# Side-chain changes in a minibinder against molybdenum cofactor biosynthesis protein C

The binder covers a mostly helical surface on molybdenum cofactor biosynthesis protein C from Bacillaceae. Hydrophobic side chains lie among charged and polar ones, with a loop and a strand at one edge.

Target sequence: MRRRQEVDHSGFIDISSMNAIKQHAYAKSSVQIDKELYENLQNGDLRHKQILENARFAGIMAAKNTSILLPNSHPKELTYIAIQFNWEVNSGSWDLIIEVEVKAKHPLPIHTEAMAAASIAALTVYDLCQHDALSIVLGPTYLSRKGNQRA

Starting 65-residue minibinder: SEVEEARRILDDIVNGPYTKEEVQERAMKLMERLLSLAERVHDQEKLRQMAAIFRHASNLAAGLN

The binder meets this surface with helix 2, helix 3 and the loop between them. Each mutant is compared with the parent sequence, meaning the best design so far. All structures and binding effects are model predictions, and experiments might show otherwise.

## M28Y

Predicted affinity after M28Y is reduced. On binder helix 2, methionine lies against target L46, K49 and Q50. Tyrosine adds a hydrogen bond to target E53 but leaves Q50, and binder Q24 loses target L46. The rigid ring may fit less well than a flexible chain, and the change is dropped.

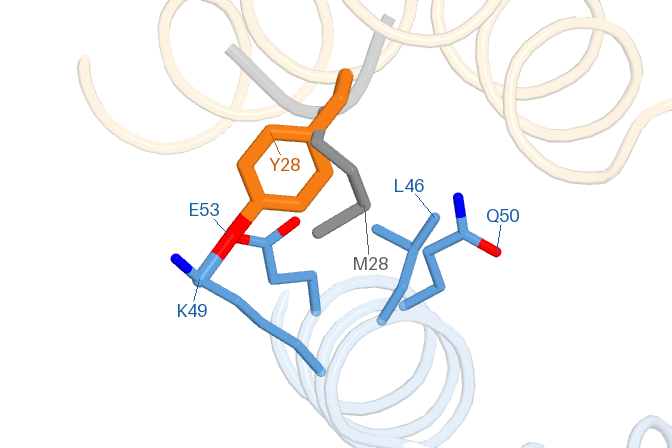
M28Y beside target L46, K49, Q50 and E53, with the old side chain gray, the new one orange and target residues blue. In every panel, a dashed line is a polar contact in that particular model; only those that persist from model to model count as bonds in the text.

## V41E

With V41E, the binder is predicted to outperform the parent sequence. This loop position makes a backbone hydrogen bond to target K64 with either side chain, while binder A51 gains contact with target F57. A negative charge near the lysine may help, although no salt bridge appears. V41E is carried forward.

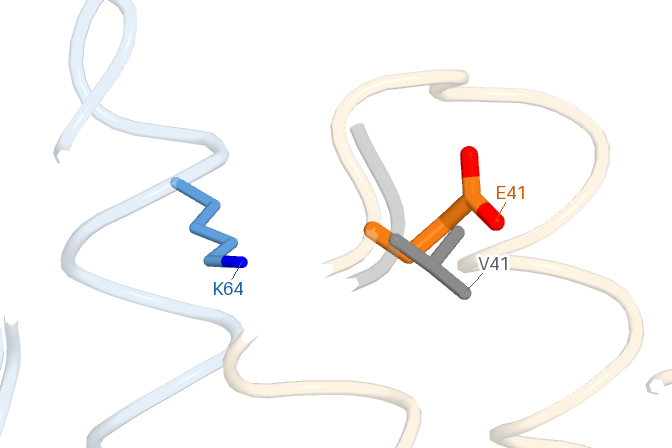
V41E with target K64.

## Q24F+E41D

Q24F+E41D is likely a large setback. In the parent sequence, Q24 on helix 2 grazes target L46, and the E41 backbone bonds to target K64. The mutant cannot be placed reliably on the target, so contacts cannot explain the result or assign it to either change. Neither is kept.

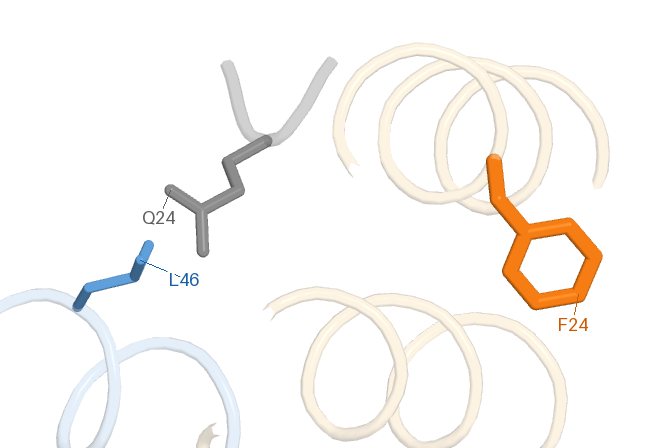
Q24F near target L46, with the mutant laid onto the pose of the parent sequence.

## M31S+Q44E+A51K

For binding, M31S+Q44E+A51K is predicted to be roughly neutral. On helix 2, S31 replaces methionine's faint contacts with a hydrogen bond to target E53. On helix 3, E44 trades a bond to the target K64 backbone for contact with I68, and K51 reaches target M61 as well as F57. Gains and losses may cancel, and the parent sequence stays.

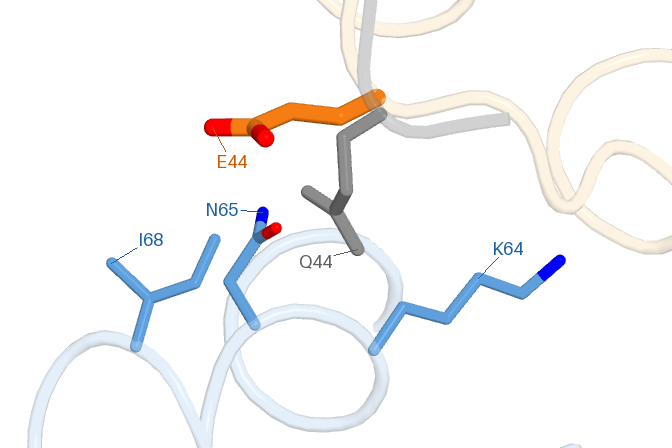
Q44E with target K64, N65 and I68.

## F54L

Relative to the parent sequence, F54L is likely very detrimental to binding. The phenylalanine on helix 3 rests against target N54 and F57. Leucine keeps only F57, and binder S58 loses its backbone hydrogen bond with target Q50. Because this change comes alone, it suggests that hydrophobicity is not enough here and that a broad, flat ring matters.

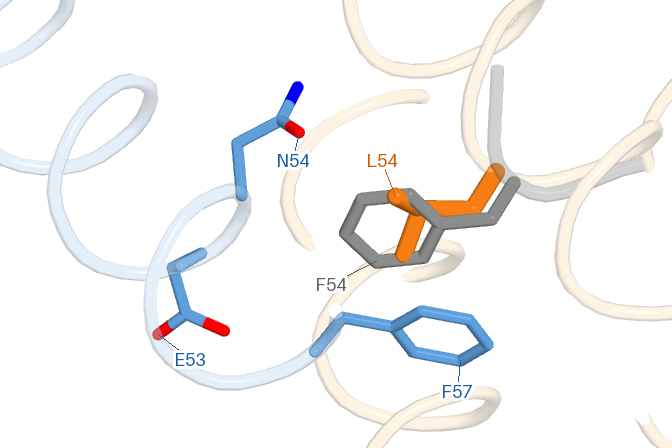
F54L with target E53, N54 and F57.

## E39L+H42N

E39L+H42N is predicted to leave binding about the same. At the end of helix 2, L39 adds contact with target I60 while keeping I81 and the backbone bond to K64. In the loop, N42 hydrogen-bonds to target E77 as histidine does. The preserved bonds may explain the tolerance, but neither change is adopted.

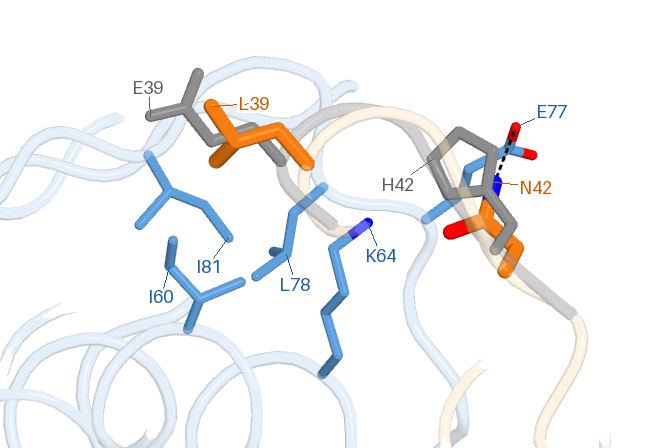
E39L and H42N with target I60, K64, E77, L78 and I81.

## F54M+S58H

Computed affinity after F54M+S58H is sharply reduced. On helix 3, M54 touches target E53 and F57 but loses N54. Binder H58 still bonds to target N54 and reaches L128, yet gives up serine's hydrogen bonds with Q50. Losing the ring at binder position 54 is a plausible cause, given F54L, although histidine may contribute.

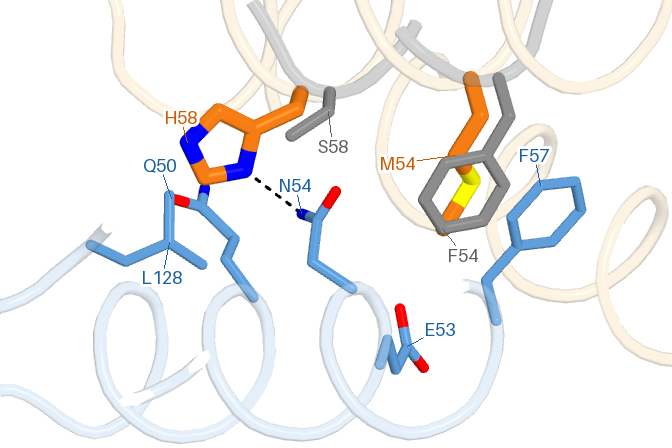
F54M and S58H with target Q50, E53, N54, F57 and L128.

## K29A+F54W

The K29A+F54W mutant is expected to outperform the parent sequence. Tryptophan spreads across target E53, N54 and F57 and hydrogen-bonds to N54, though binder H42 and S58 lose their bonds to target E77 and Q50, respectively. Position 29 on helix 2 has no lasting target contact either way. The larger ring may help, but so might alanine's preference for helices. Both changes are carried forward.

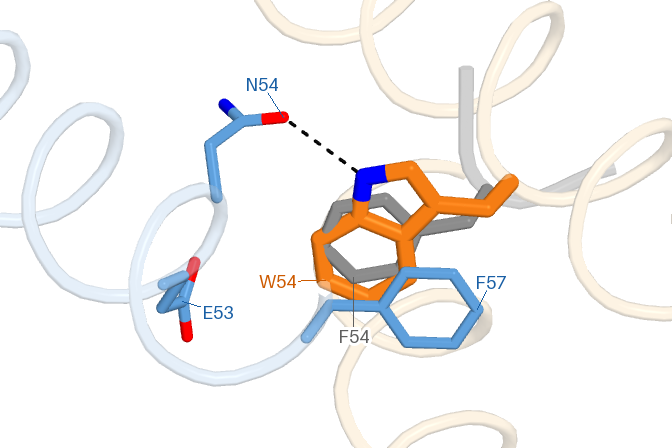
F54W with target E53, N54 and F57.

## E39I+H42Y

E39I+H42Y is likely a setback. Binder I39 adds target I60, while Y42 extends from target E77 to L78 and bonds to its backbone. Meanwhile, binder A38 loses target F57. The bulkier pair may shift this end of helix 2, although the contacts give no clear explanation. The parent sequence stays.

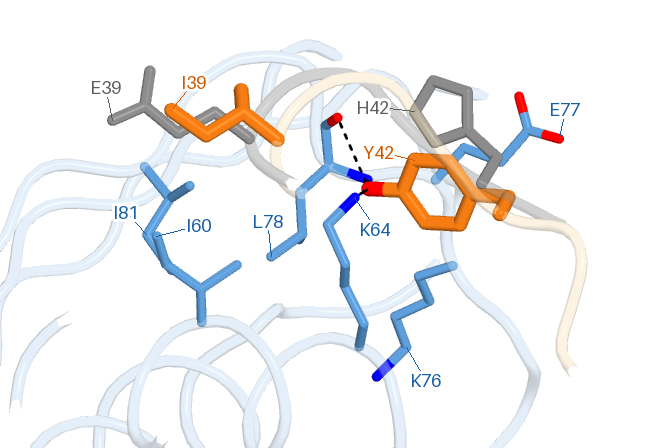
E39I and H42Y with target I60, K64, K76, E77, L78 and I81.

## E32R+L47V+A51M

For modelled binding, E32R+L47V+A51M is strongly detrimental. R32 on helix 2 removes a negative charge beside target E53 but hardly engages that residue. On helix 3, V47 still meets target M61 and K64, and M51 settles against M61. Binder M28 loses target K49, and binder E39 loses its backbone bond to target K64. These scattered losses suggest a shifted fit that cannot be traced to one change.

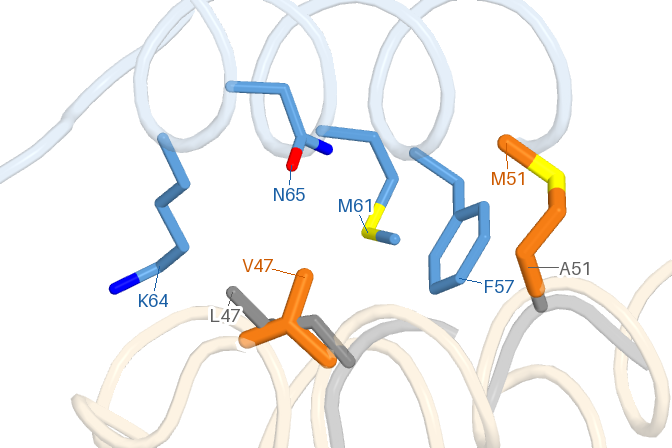
L47V and A51M with target F57, M61, K64 and N65.

## A27G+L35T+W54F

Relative to the parent sequence, A27G+L35T+W54F is likely beneficial for binding. On helix 2, L35 lies against target R56 and F57, whereas threonine keeps R56 and hydrogen-bonds to E53. The restored binder F54 covers the same residues as tryptophan, without the bond to target N54.

Binder position 27 makes no stable target contact, but nearby M28 and M31 both gain target E53. Smaller side chains may let helix 2 sit closer, though no change is isolated. All three are carried forward.

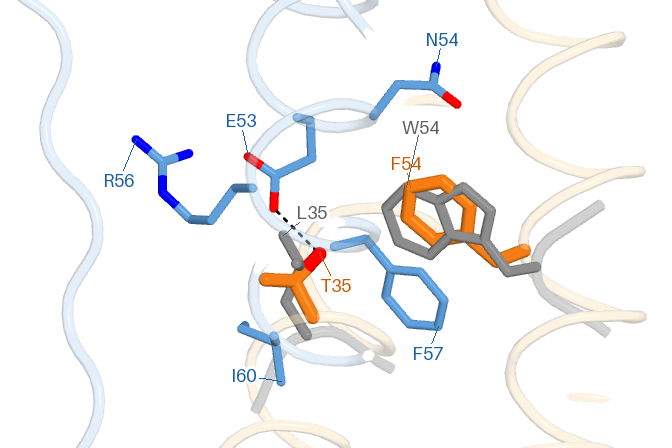
L35T and W54F with target E53, N54, R56, F57 and I60.

## A38L+F54S+A61R

A38L+F54S+A61R is predicted to weaken binding greatly. L38 on helix 2 adds target I60 and M61, and R61 on helix 3 touches target Q50 as alanine does. Binder S54 loses target E53 and N54, retaining only F57. The missing ring is again a reasonable suspect, though crowding by the new leucine is also possible.

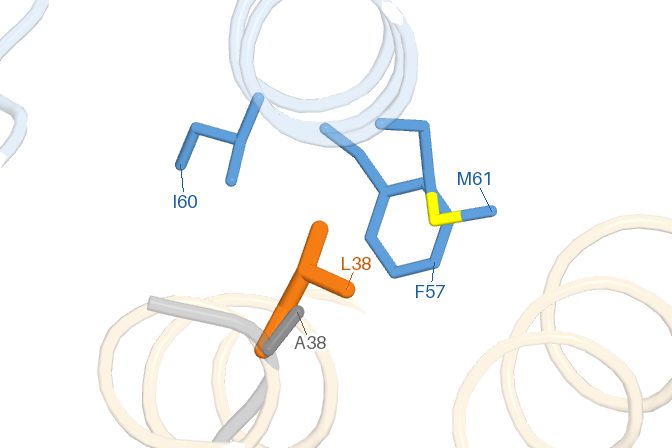
A38L with target F57, I60 and M61.

## E32N

Predicted affinity after E32N is essentially unchanged. Binder E32 touches target E53, bringing like charges together. Asparagine removes the charge but also most of the contact. Either the repulsion costs little or the two effects offset each other, and the parent sequence keeps E32.

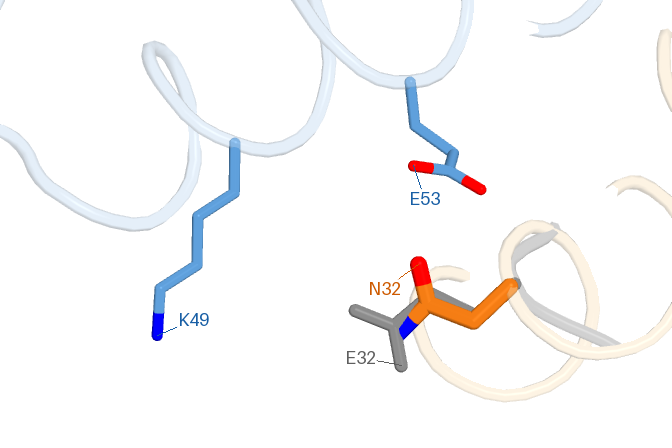
E32N with target K49 and E53.

## M28G+E41R

With M28G+E41R, the binder is expected to fall far short of the parent sequence. Glycine gives up methionine's contacts with target L46, K49, Q50 and E53. Binder R41 keeps the backbone bond to target K64 but brings positive charge near it. Lost packing, a more flexible helix and repulsion could each contribute.

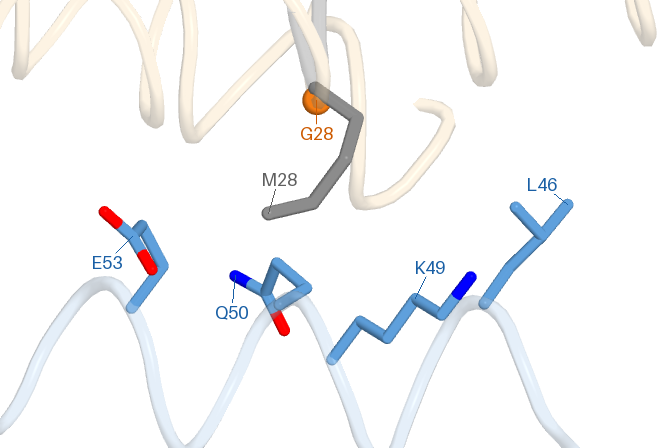
M28G with target L46, K49, Q50 and E53.

## M28L

M28L is likely a wash. Leucine holds on to target L46 and K49 while letting go of Q50 and E53. Taken with the tyrosine and glycine mutants, this suggests that a medium-sized aliphatic chain against target L46 and K49 is sufficient. Methionine remains in the parent sequence.

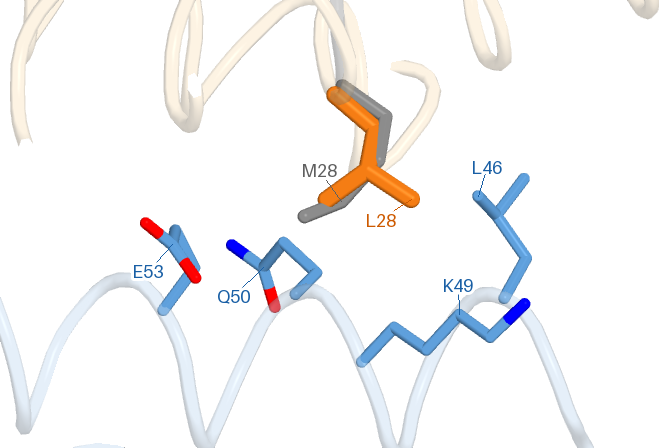
M28L with target L46, K49, Q50 and E53.

## M31Q+F54V+S58A

For predicted binding, M31Q+F54V+S58A is highly detrimental. Binder Q31 loses target Q50, V54 reaches only target F57, and A58 lacks serine's hydrogen bonds to target Q50 and N54. Packing and polar contacts thin out together over one patch, so their effects cannot be separated.

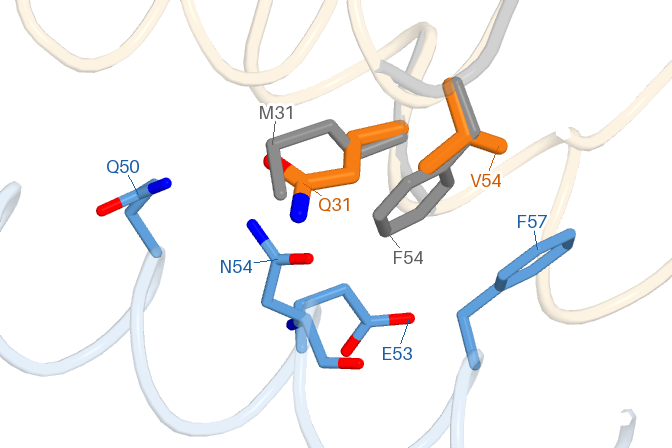
M31Q and F54V with target Q50, E53, N54 and F57.

## The final design

The best design overall carries A27G+K29A+L35T+V41E relative to the start, with position 54 back at phenylalanine. It is predicted to bind far better than the starting minibinder, and its modelled interface is confident.

Final sequence: SEVEEARRILDDIVNGPYTKEEVQERGMALMERLTSLAEREHDQEKLRQMAAIFRHASNLAAGLN

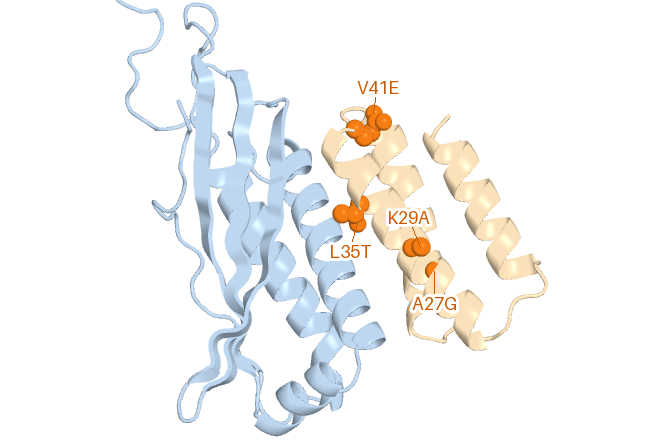
The final complex, with the target pale blue, the binder pale orange and side chains that differ from the start as orange spheres.

## What this target wants from a binder

The predictions most clearly favor an aromatic residue at binder position 54, lying across target N54 and F57. Phenylalanine and tryptophan both appear in improved designs. Leucine alone is strongly disfavored, as are the combinations containing methionine, serine or valine there. Nearby, binder S58 supplies hydrogen bonds to target Q50 and N54, although it is never changed on its own.

On helix 2, the predictions favor methionine or leucine at position 28, against target L46 and K49. They argue against tyrosine there and, less directly, glycine. A small polar T35 bonding to target E53 belongs to a favored combination, while removing the charge at binder position 32 brings no evident gain.

Around the binder loop, the backbones of residues 38, 39 and 41 hold target K64, and glutamate is favored over valine at 41. Histidine or asparagine at binder position 42 can bond to target E77. Adding bulk merely to reach more of the surface around target I60 and M61 brings no predicted benefit in the combinations tried.